Q: What is the target, and where does the binder sit?

A: It is a ubiquitin-like domain-containing protein from the fungal group leotiomyceta. The binder, an antibody Fv, is modelled against aspartate-rich loops and the neighbouring strands and helix. Every structure here is computed, and every binding verdict is a prediction from a modelled interface, not a measurement.

Q: The target sequence is: MDQQPQDNQAATAPPPTEHLNIKVTDNNNEVFFKIKRTTQLKKLMEAFCSRQGKDISAVRFLFDGTRVRQDDTPDTLDMADGDTLEVHQEQIGG

The starting antibody is: VH: QVQLVQSGAEVKKPGSSVKVSCKASGGTLTGYTIHWVRQAPGQGLEWIGRIRPKIDRTNYNQKFKGRATITADKSTSTAYMELSSLRSEDTAVYYCARQDNPGPGIFDYWGQGTLVTVSS VL: QIQLTQSPSSLSASVGDRVTITCSASSSVFYFYWYQQKPGKAPKAWIYYASYLQSGVPSRFSGSGSGTDYTLTISSLQPEDFATYYCQQQDGGLYTFGGGTKVEIK

A model of the two together, with the target as the first chain:
């Protein structure tokens, strides 16, 4: 219920206990998400791409330089409140 | 009451390494992130890096990447920071500090500090 | 990469004065913290998320700010507030401290 990806404002308040505030950036835009620790990041990735008019197959998401998989969650990546995901263009179709 | 107890002061020569320990005396490391911070004499605080002992995940200040190695031993509830290729400017008090994870990123408990002196 | 500039680097004030310490970031930060450090001691966590007081911190302390500009205020300075105060930012898994502000009592 509390995993609705939202707005591009910086986080201004602590999240509820089971959630994180996460920043997603492609160097031009920053979008902030409040997401449950157990929610698959696929939802976040789809929401970011939809909001930014990007094709999800044309980009990759990185956390600490490691590619984020669709079935990853904040918990499986051991993300902390305030962490950032970086979005990069796929280099060569594969 | 939780305490972080650090190893004693060290005097080192340039080019050598130092390994500072940080033991949690009132609990385990599994619910926490352990940070390392140094403070040169008369200077401010400088963040070195952190470890999440539960999954052995580390992050480093880029300045120290390649010289600092942060590890943890869950069986002894002890974290370590090793700094190699020491120079005189590495003379500082080295602190370990604890952060709840999940929780705010503020460091809520600090060790007493370990003075490392690198003679030139 | 985010740099924090604290101002002033030191100040002297009388008991009862209102004291304001500022911290400016080179770009917007995600989360922001303050620490108090007394001579010869480790720092203590003081304010988290820019404005929330740690347990045991007197209510005369307050924090505010967003984006790049943050302040710590002591509404009526007391002798025990004599310390150095450090700001800190968090952006992802990376942390930066400001240079510190030493508060001295006249």
């Amino acid at each position: 219920m509390d995993q609705q990806p939202q707005d591009n404002q910086a986080a201004t308040a602590p999240p509820p206990t089971e959630h994180l505030n996460i920043k997603v950036t492609d160097n031009n835009n920053e979008v902030f998400f409040k997401i449950k620790r157990t929610t698959q990041l696929k939802k976040l990735m789809e929401a970011f791409c939809s909001r930014q008019g990007k094709d999800i197959s044309a980009v990759r998401f990185l956390f600490d330089g490691t590619r984020v998989r669709q079935d990853d969650t904040p918990d499986t990546l051991d993300m902390a409140d305030g962490d950032t995901l970086e979005v990069h263009q796929e280099q060569i179709g594969g | 009451q939780v305490q972080l107890v650090q190893s004693g002061a060290e005097v080192k020569k340039p080019g050598s390494s130092v390994k500072v320990s940080c033991k949690a005396s009132g609990g385990t490391l599994t619910g926490y992130t352990i940070h390392w911070v140094r403070q040169a004499p008369g200077q401010g605080l400088e963040w070195i890096g952190r470890i999440r002992p539960k999954i052995d995940r580390t992050n480093y200040n880029q300045k120290f990447k390649g010289r600092a190695t942060i590890t943890a031993d869950k069986s002894t509830s002890t974290a370590y920071m090793e700094l190699s290729s020491l120079r005189s400017e590495d003379t500082a008090v080295y602190y370990c500090a604890r952060q709840d994870n999940p929780g705010p990123g503020i460091f809520d408990y600090w060790g007493q500090g370990t003075l490392v002196t690198v003679s030139s | 990469q985010i740099q924090l500039t604290q101002s002033p680097s030191s100040l002297s004030a009388s008991v009862g004065d209102r004291v304001t310490i500022t911290c400016s970031a080179s770009s917007s930060v995600f989360y922001f913290y303050w620490y108090q450090q007394k001579p010869g001691k480790a720092p203590k966590a003081w304010i988290y998320y820019a404005s929330y007081l740690q347990s045991g911190v007197p209510s005369r302390f307050s924090g505010s700010g967003s984006g790049t500009d943050y302040t710590l205020t002591i509404s009526s300075l007391q002798p025990e507030d004599f310390a150095t105060y450090y700001c800190q930012q968090q952006d992802g898994g990376l942390y930066t401290f400001g240079g510190g502000t030493k508060v001295e009592i006249k």

How are positions named and variants compared?

A: HC and LC mark the antibody's heavy and light chains, each numbered sequentially as shown. Every step is compared with the working design, the best so far, and its swaps carry forward only if they improve on it.

Q: Claim: swapping LC tyrosine 31 to aspartate leaves binding about equal. True or false?

A: False; the variant is predicted to bind worse. In CDR-L1, LC Tyr31 rests against target Ala11 and Asp81 and hydrogen-bonds to Asn21 and Asp81. The variant has no reliable pose, but aspartate plausibly lacks the ring's reach and repels target Asp81.

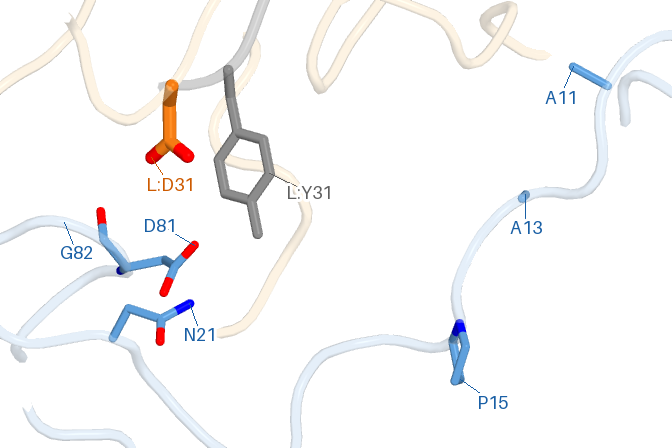
LC tyrosine 31 (gray) to aspartate (orange), with target Ala11, Asn21 and Asp81 in blue. Each close-up shows one of several predicted models, with close polar atoms joined by dashes; only those that persist from model to model count as bonds in the text.

Q: How is binding affected by HC arginine 52 to asparagine plus LC phenylalanine 30 to isoleucine?

A: Negatively, by prediction. HC Arg52 forms a salt bridge with target Asp78, while LC Phe30 lies against target Ala11, Asn21, Phe32 and Gly82. A charge and an aromatic ring go together and the resulting pose is uncertain, so neither swap can be singled out.

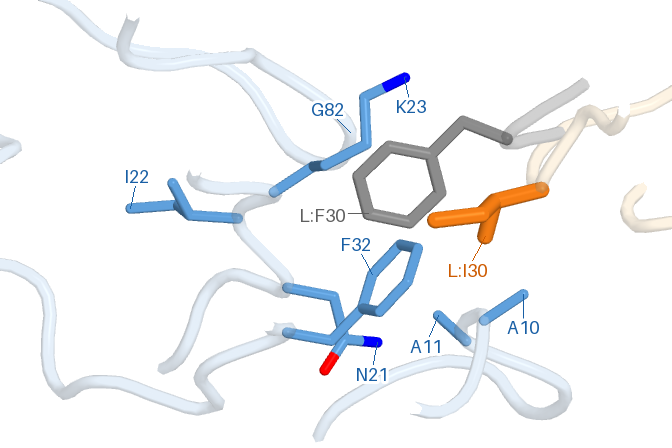
LC phenylalanine 30 to isoleucine, overlaid on the earlier pose, near target Asn21 and Phe32.

Q: Were the binder to carry HC arginine 52 to tyrosine and LC tyrosine 31 to lysine, how would it fare?

A: Its predicted binding is worse than the working design's. Tyrosine cannot form the salt bridge to target Asp78, and lysine, though opposite in charge to target Asp81, offers no flat packing surface. Without a dependable pose, either explanation remains a guess.

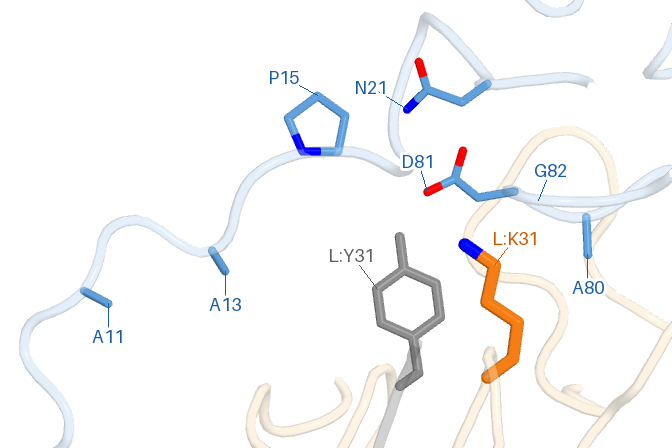
LC tyrosine 31 to lysine, near target Asn21 and Asp81.

Q: Claim: the HC arginine 57 to glutamine variant matches the working design. True or false?

A: False; it is expected to bind worse. HC Arg57, in CDR-H2, leans on target Phe63 and pairs with Asp64. Glutamine may give up those contacts without supplying replacements, though the variant cannot be placed with confidence.

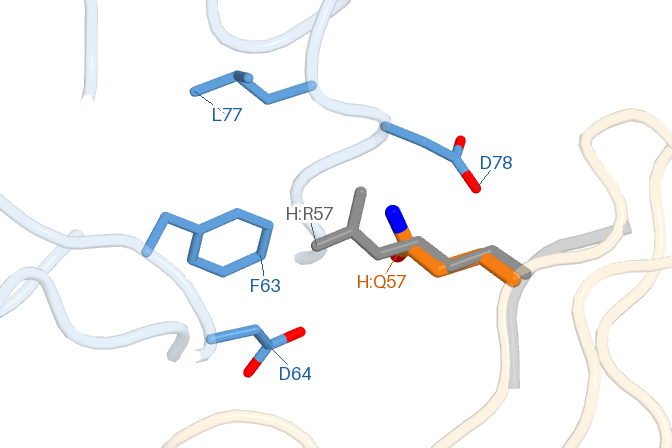
HC arginine 57 to glutamine, overlaid on the earlier pose, near target Phe63 and Asp64.

Q: How does binding respond to HC arginine 57 to lysine with LC tyrosine 49 to methionine?

A: It is predicted to weaken. Lysine keeps the positive charge but changes the group facing target Asp64. Methionine lacks the ring and hydroxyl that let LC Tyr49, in CDR-L2, cover target Pro14 and hydrogen-bond to Asp81. No trustworthy pose shows which matters more.

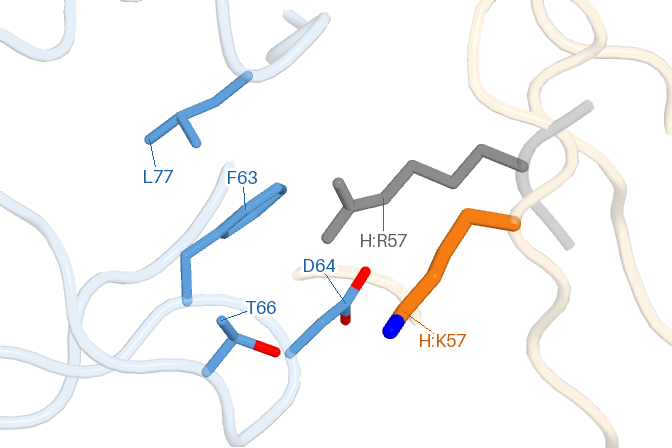
HC arginine 57 to lysine, near target Phe63 and Asp64.

Q: How would the binder fare with HC proline 102 to aspartate?

A: Far better, the prediction says, and this becomes the working design. The CDR-H3 proline only rests against target Arg37, whereas aspartate forms a salt bridge with it, a likely source of the gain. The binder also shifts. HC Arg52 leaves target Asp78, which the HC Gly31 backbone now hydrogen-bonds; HC Arg50 pairs with target Asp64; and HC Lys54 bonds to the backbone of target Asp75.

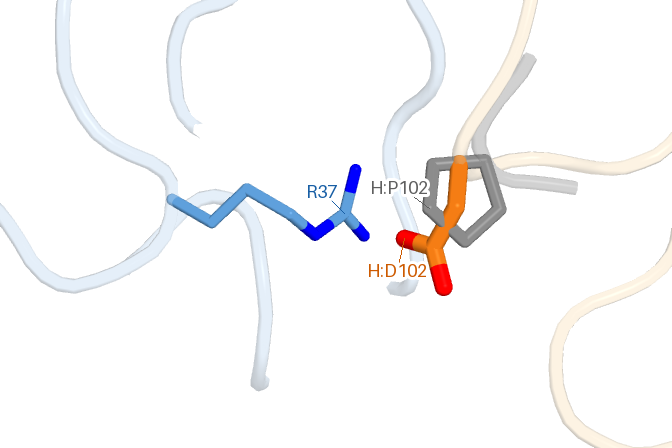
HC proline 102 to aspartate, beside target Arg37.

Q: Claim: LC phenylalanine 30 to tyrosine makes little difference. True or false?

A: False; modelled binding is worse. Phenylalanine now touches target Asn21, Lys23, Phe32 and Gly82, while tyrosine keeps only Phe32. The added hydroxyl seems to fit poorly: the pose moves and, despite some gains elsewhere, LC Tyr31 loses its hydrogen bond to target Asn21.

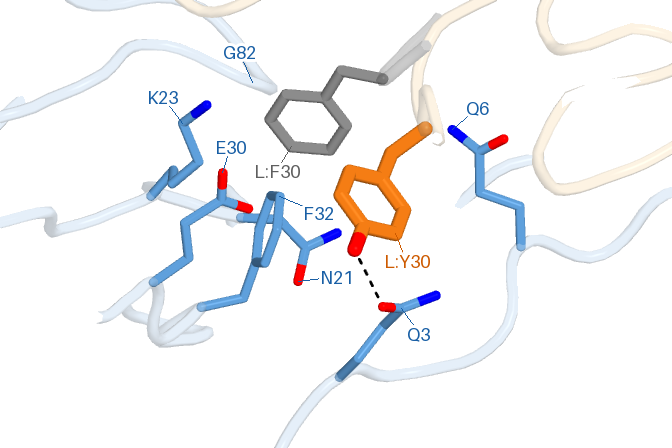
LC phenylalanine 30 to tyrosine, near target Asn21, Lys23 and Phe32.

Q: How is binding affected by HC glycine 31 to asparagine?

A: Very negatively, by prediction. This CDR-H1 glycine hydrogen-bonds to target Asp78 through its backbone. A side chain may hinder that close approach, although no reliable pose is available to confirm it.

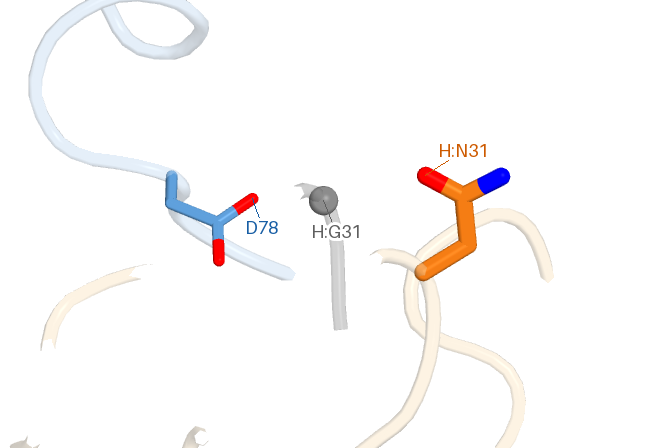
HC glycine 31 to asparagine, beside target Asp78.

Q: Were the binder to carry LC glutamine 90 to histidine, how would it compare?

A: It is expected to bind worse. In CDR-L3, glutamine hydrogen-bonds to the backbone of target Asp81; histidine merely touches Gly82. The stiffer ring perhaps cannot reproduce that geometry, and in the shifted pose LC Phe30 parts from target Asn21, Lys23 and Gly82.

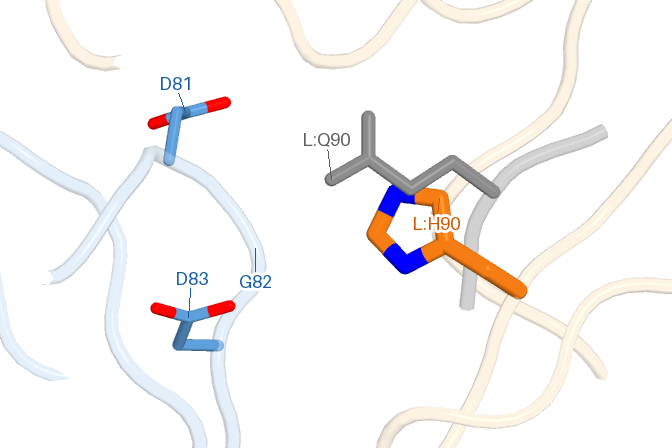
LC glutamine 90 to histidine, near target Asp81 and Gly82.

Q: Claim: the LC glycine 93 to arginine variant and the working design bind about equally. True or false?

A: False; predicted binding is far worse. LC Gly93 only grazes target Thr84 and the variant's placement is uncertain, so contacts do not explain the drop. CDR-L3 may need glycine's small size or flexibility here.

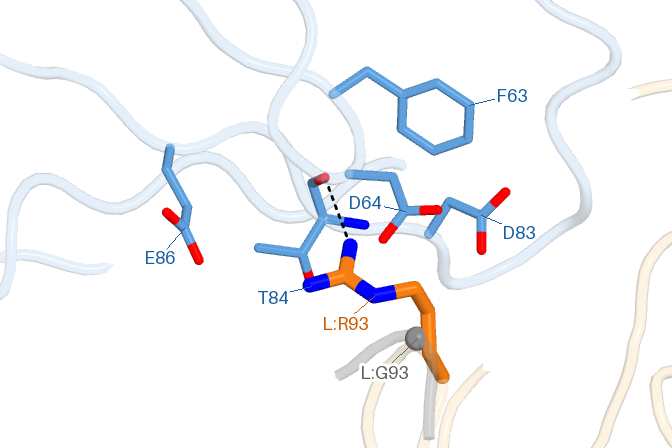
LC glycine 93 to arginine, near target Asp83, Thr84 and Glu86.

Q: What does LC tyrosine 49 to methionine do on its own?

A: It lowers predicted binding. Tyrosine lies against target Pro14 and Pro15 and hydrogen-bonds to Asp81, while methionine finds no lasting contact. Aromatic rings stack well on prolines, which probably suits tyrosine to this spot. LC Phe30 also loses packing.

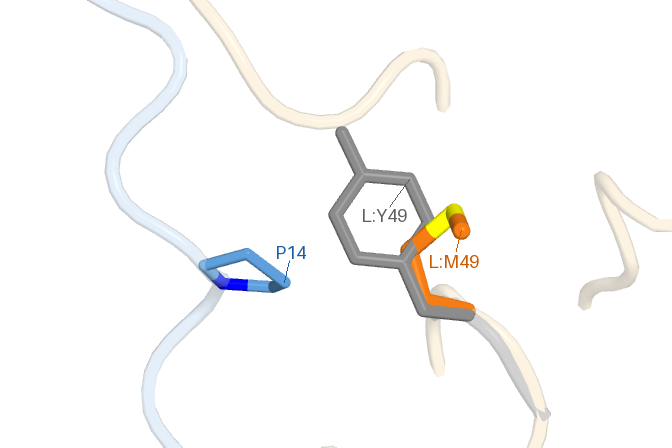
LC tyrosine 49 to methionine near target Pro14, with the earlier binder overlaid on the new pose.

Q: How would HC threonine 30 to tyrosine fare together with LC tyrosine 49 to methionine?

A: Far worse than the working design, as modelled. HC Thr30 only brushes target Asp78, and neither new side chain engages the target steadily. The pose moves and LC Phe30 again loses packing. Since methionine alone costs less, the HC swap appears to add harm.

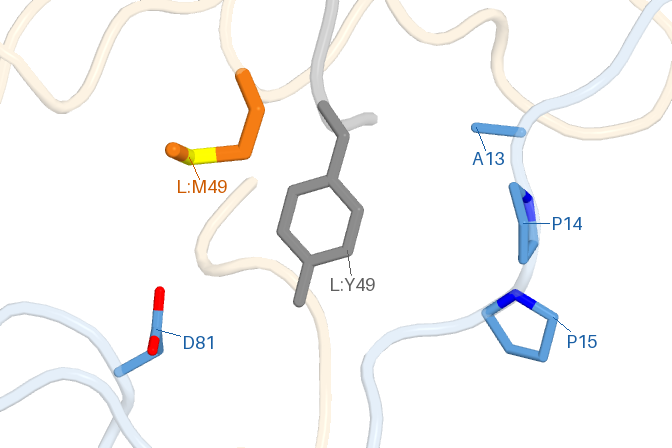
LC tyrosine 49 to methionine, near target Pro14, Pro15 and Asp81.

Q: Claim: HC arginine 57 to threonine leaves binding about the same. True or false?

A: False; the variant is predicted to bind far better and becomes the working design. By this stage HC Arg57 lies against target Asp64 and Thr66 without its original salt bridge. Threonine both touches and hydrogen-bonds to target Asp64 as the pose adjusts. A short polar side chain apparently fits here; the earlier glutamine is longer and replaces an arginine that still has its bridge.

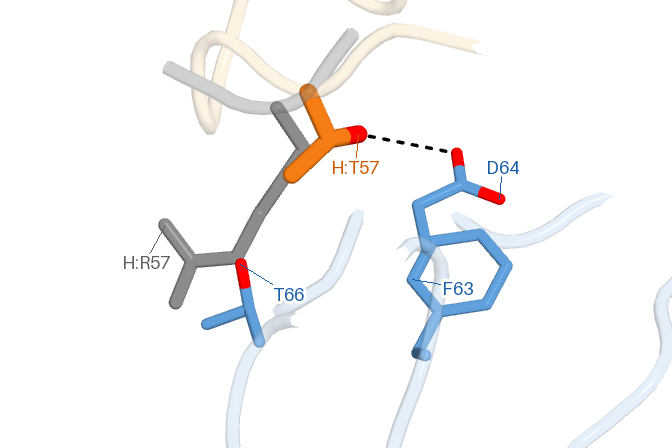
HC arginine 57 to threonine, near target Asp64 and Thr66.

Q: How is binding affected by HC aspartate 102 to arginine plus LC glycine 92 to serine?

A: Positively, by prediction, so both swaps join the working design. HC Arg102 trades the salt bridge with target Arg37 for one with Asp75, and lies against Arg37 despite their like charges. LC Ser92 hydrogen-bonds to target Lys23, which glycine hardly reaches, and LC Gln90 gains a bond to the backbone of target Gly82. The credit cannot be divided between the swaps.

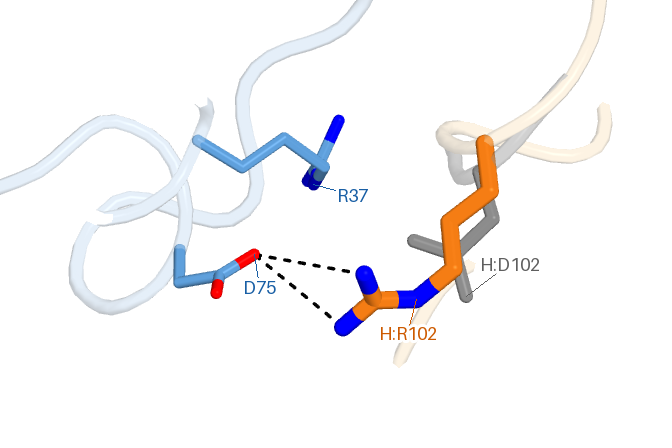
HC aspartate 102 to arginine, near target Arg37 and Asp75.

Q: Were the binder to carry HC glycine 31 to asparagine and HC asparagine 101 to leucine, how would it fare?

A: It is expected to bind far worse. In CDR-H3, HC Asn101 hydrogen-bonds to target Asp78 at both side chain and backbone, touches Ala80, and bonds to Arg37 through its own backbone. Nonpolar leucine only rests on target Asp78, and HC Asn31 loses glycine's bond to that residue. The glycine swap is already costly alone, so leucine's share is unclear.

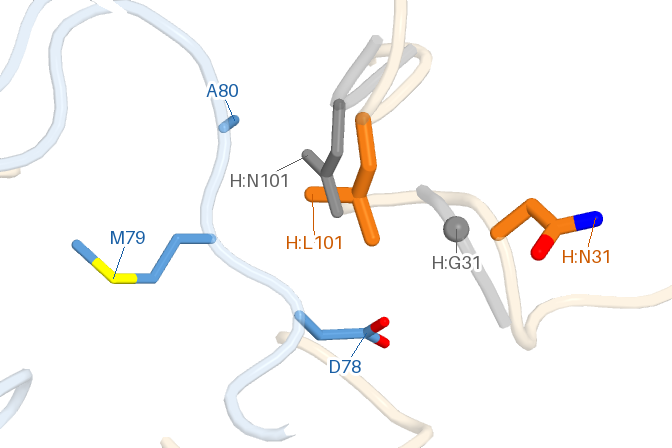
HC asparagine 101 to leucine and HC glycine 31 to asparagine, near target Asp78 and Ala80.

Q: Claim: the HC asparagine 59 to arginine variant is on par with the working design. True or false?

A: True; predicted binding is about equal, so the working design stays. This CDR-H2 position exchanges a hydrogen bond to target Asp64 for simple packing, with no salt bridge. The pose shifts and HC Arg50 and LC Phe30 lose contacts; why that costs so little is unexplained.

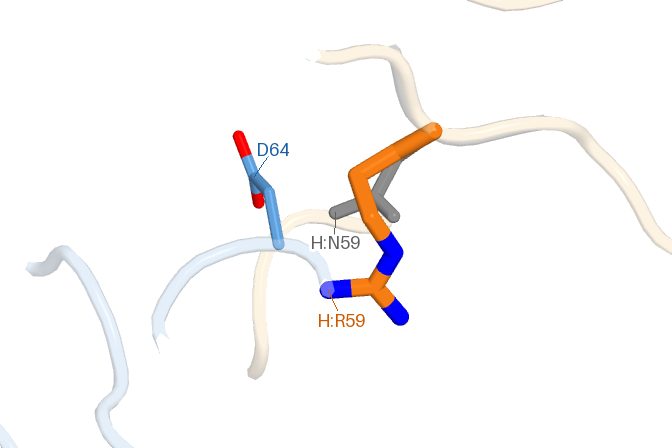
HC asparagine 59 to arginine, beside target Asp64.

Q: How does binding respond to HC asparagine 101 to tyrosine with LC tyrosine 31 to leucine?

A: It is predicted to fall sharply. HC Tyr101 keeps the backbone bond to target Arg37 but only presses against Asp78. LC Leu31 touches target Asn21 and Asp81 without hydrogen-bonding. The shifted pose pairs HC Lys54 with target Asp78 but breaks HC Arg50's salt bridges. Packing seems a poor substitute for the polar bonds, though neither swap is isolated.

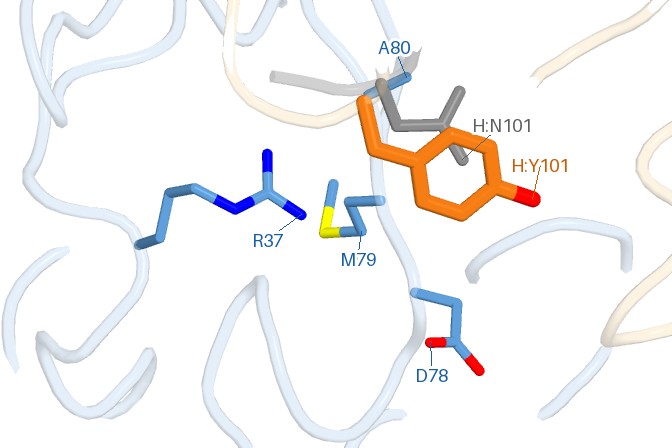
HC asparagine 101 to tyrosine, near target Arg37 and Asp78.

Q: How would the binder fare with HC threonine 57 to phenylalanine?

A: Far worse, as computed. The ring lies against target Asp64 and Thr66, much as arginine does earlier, and cannot supply threonine's hydrogen bond. LC Phe30 loses packing too. This again suggests a preference for a small polar side chain.

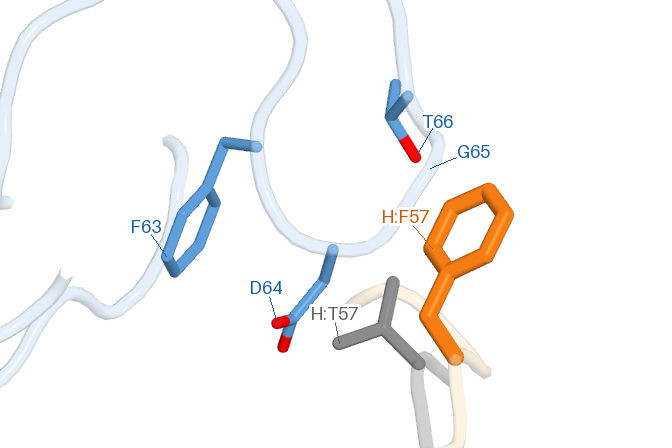
HC threonine 57 to phenylalanine, near target Asp64 and Thr66.

Q: Which design ranks highest overall?

A: The one carrying HC Thr57, HC Arg102 and LC Ser92. It has a confidently modelled interface and is predicted to bind far better than the start.

Its sequence is: VH: QVQLVQSGAEVKKPGSSVKVSCKASGGTLTGYTIHWVRQAPGQGLEWIGRIRPKIDTTNYNQKFKGRATITADKSTSTAYMELSSLRSEDTAVYYCARQDNRGPGIFDYWGQGTLVTVSS VL: QIQLTQSPSSLSASVGDRVTITCSASSSVFYFYWYQQKPGKAPKAWIYYASYLQSGVPSRFSGSGSGTDYTLTISSLQPEDFATYYCQQQDSGLYTFGGGTKVEIK

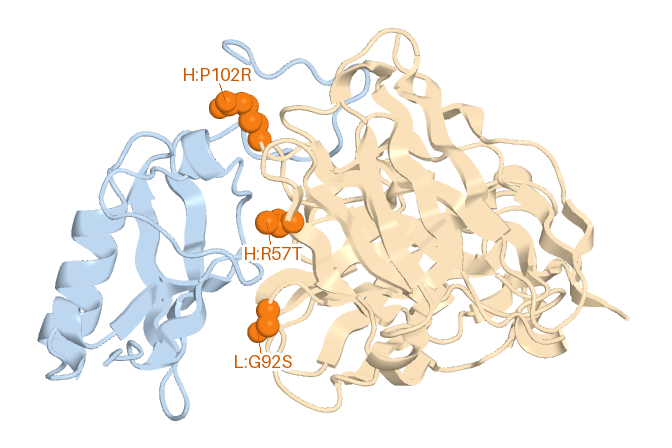
The whole complex, target pale blue and binder pale orange, with side chains that differ from the start as orange spheres.

Q: What does this target want from a binder?

A: The predictions favor hydrogen bonds and well-placed positive charges against its aspartates. HC Arg50 and Arg52 pair with target Asp83, while HC Arg50, Thr57 and Asn59 meet target Asp64. HC Asn101 and the HC Gly31 backbone hold target Asp78. HC position 102 appears to suit a salt-bridging side chain: aspartate for target Arg37 or, alongside LC Ser92, arginine for target Asp75.

On the light chain they favor aromatics: LC Phe30 against target Phe32 and its neighbours, LC Tyr31 bonding to target Asn21 and Asp81, and LC Tyr49 on target Pro14. Polar LC Gln90 meets the target backbone, and LC Asp91 and Ser92 engage target Lys23.

They disfavor replacing those aromatics, enlarging HC Gly31 or LC Gly93, putting bulk at HC position 57, and giving up the hydrogen bonds to target Asp78 or Asp81 for packing alone.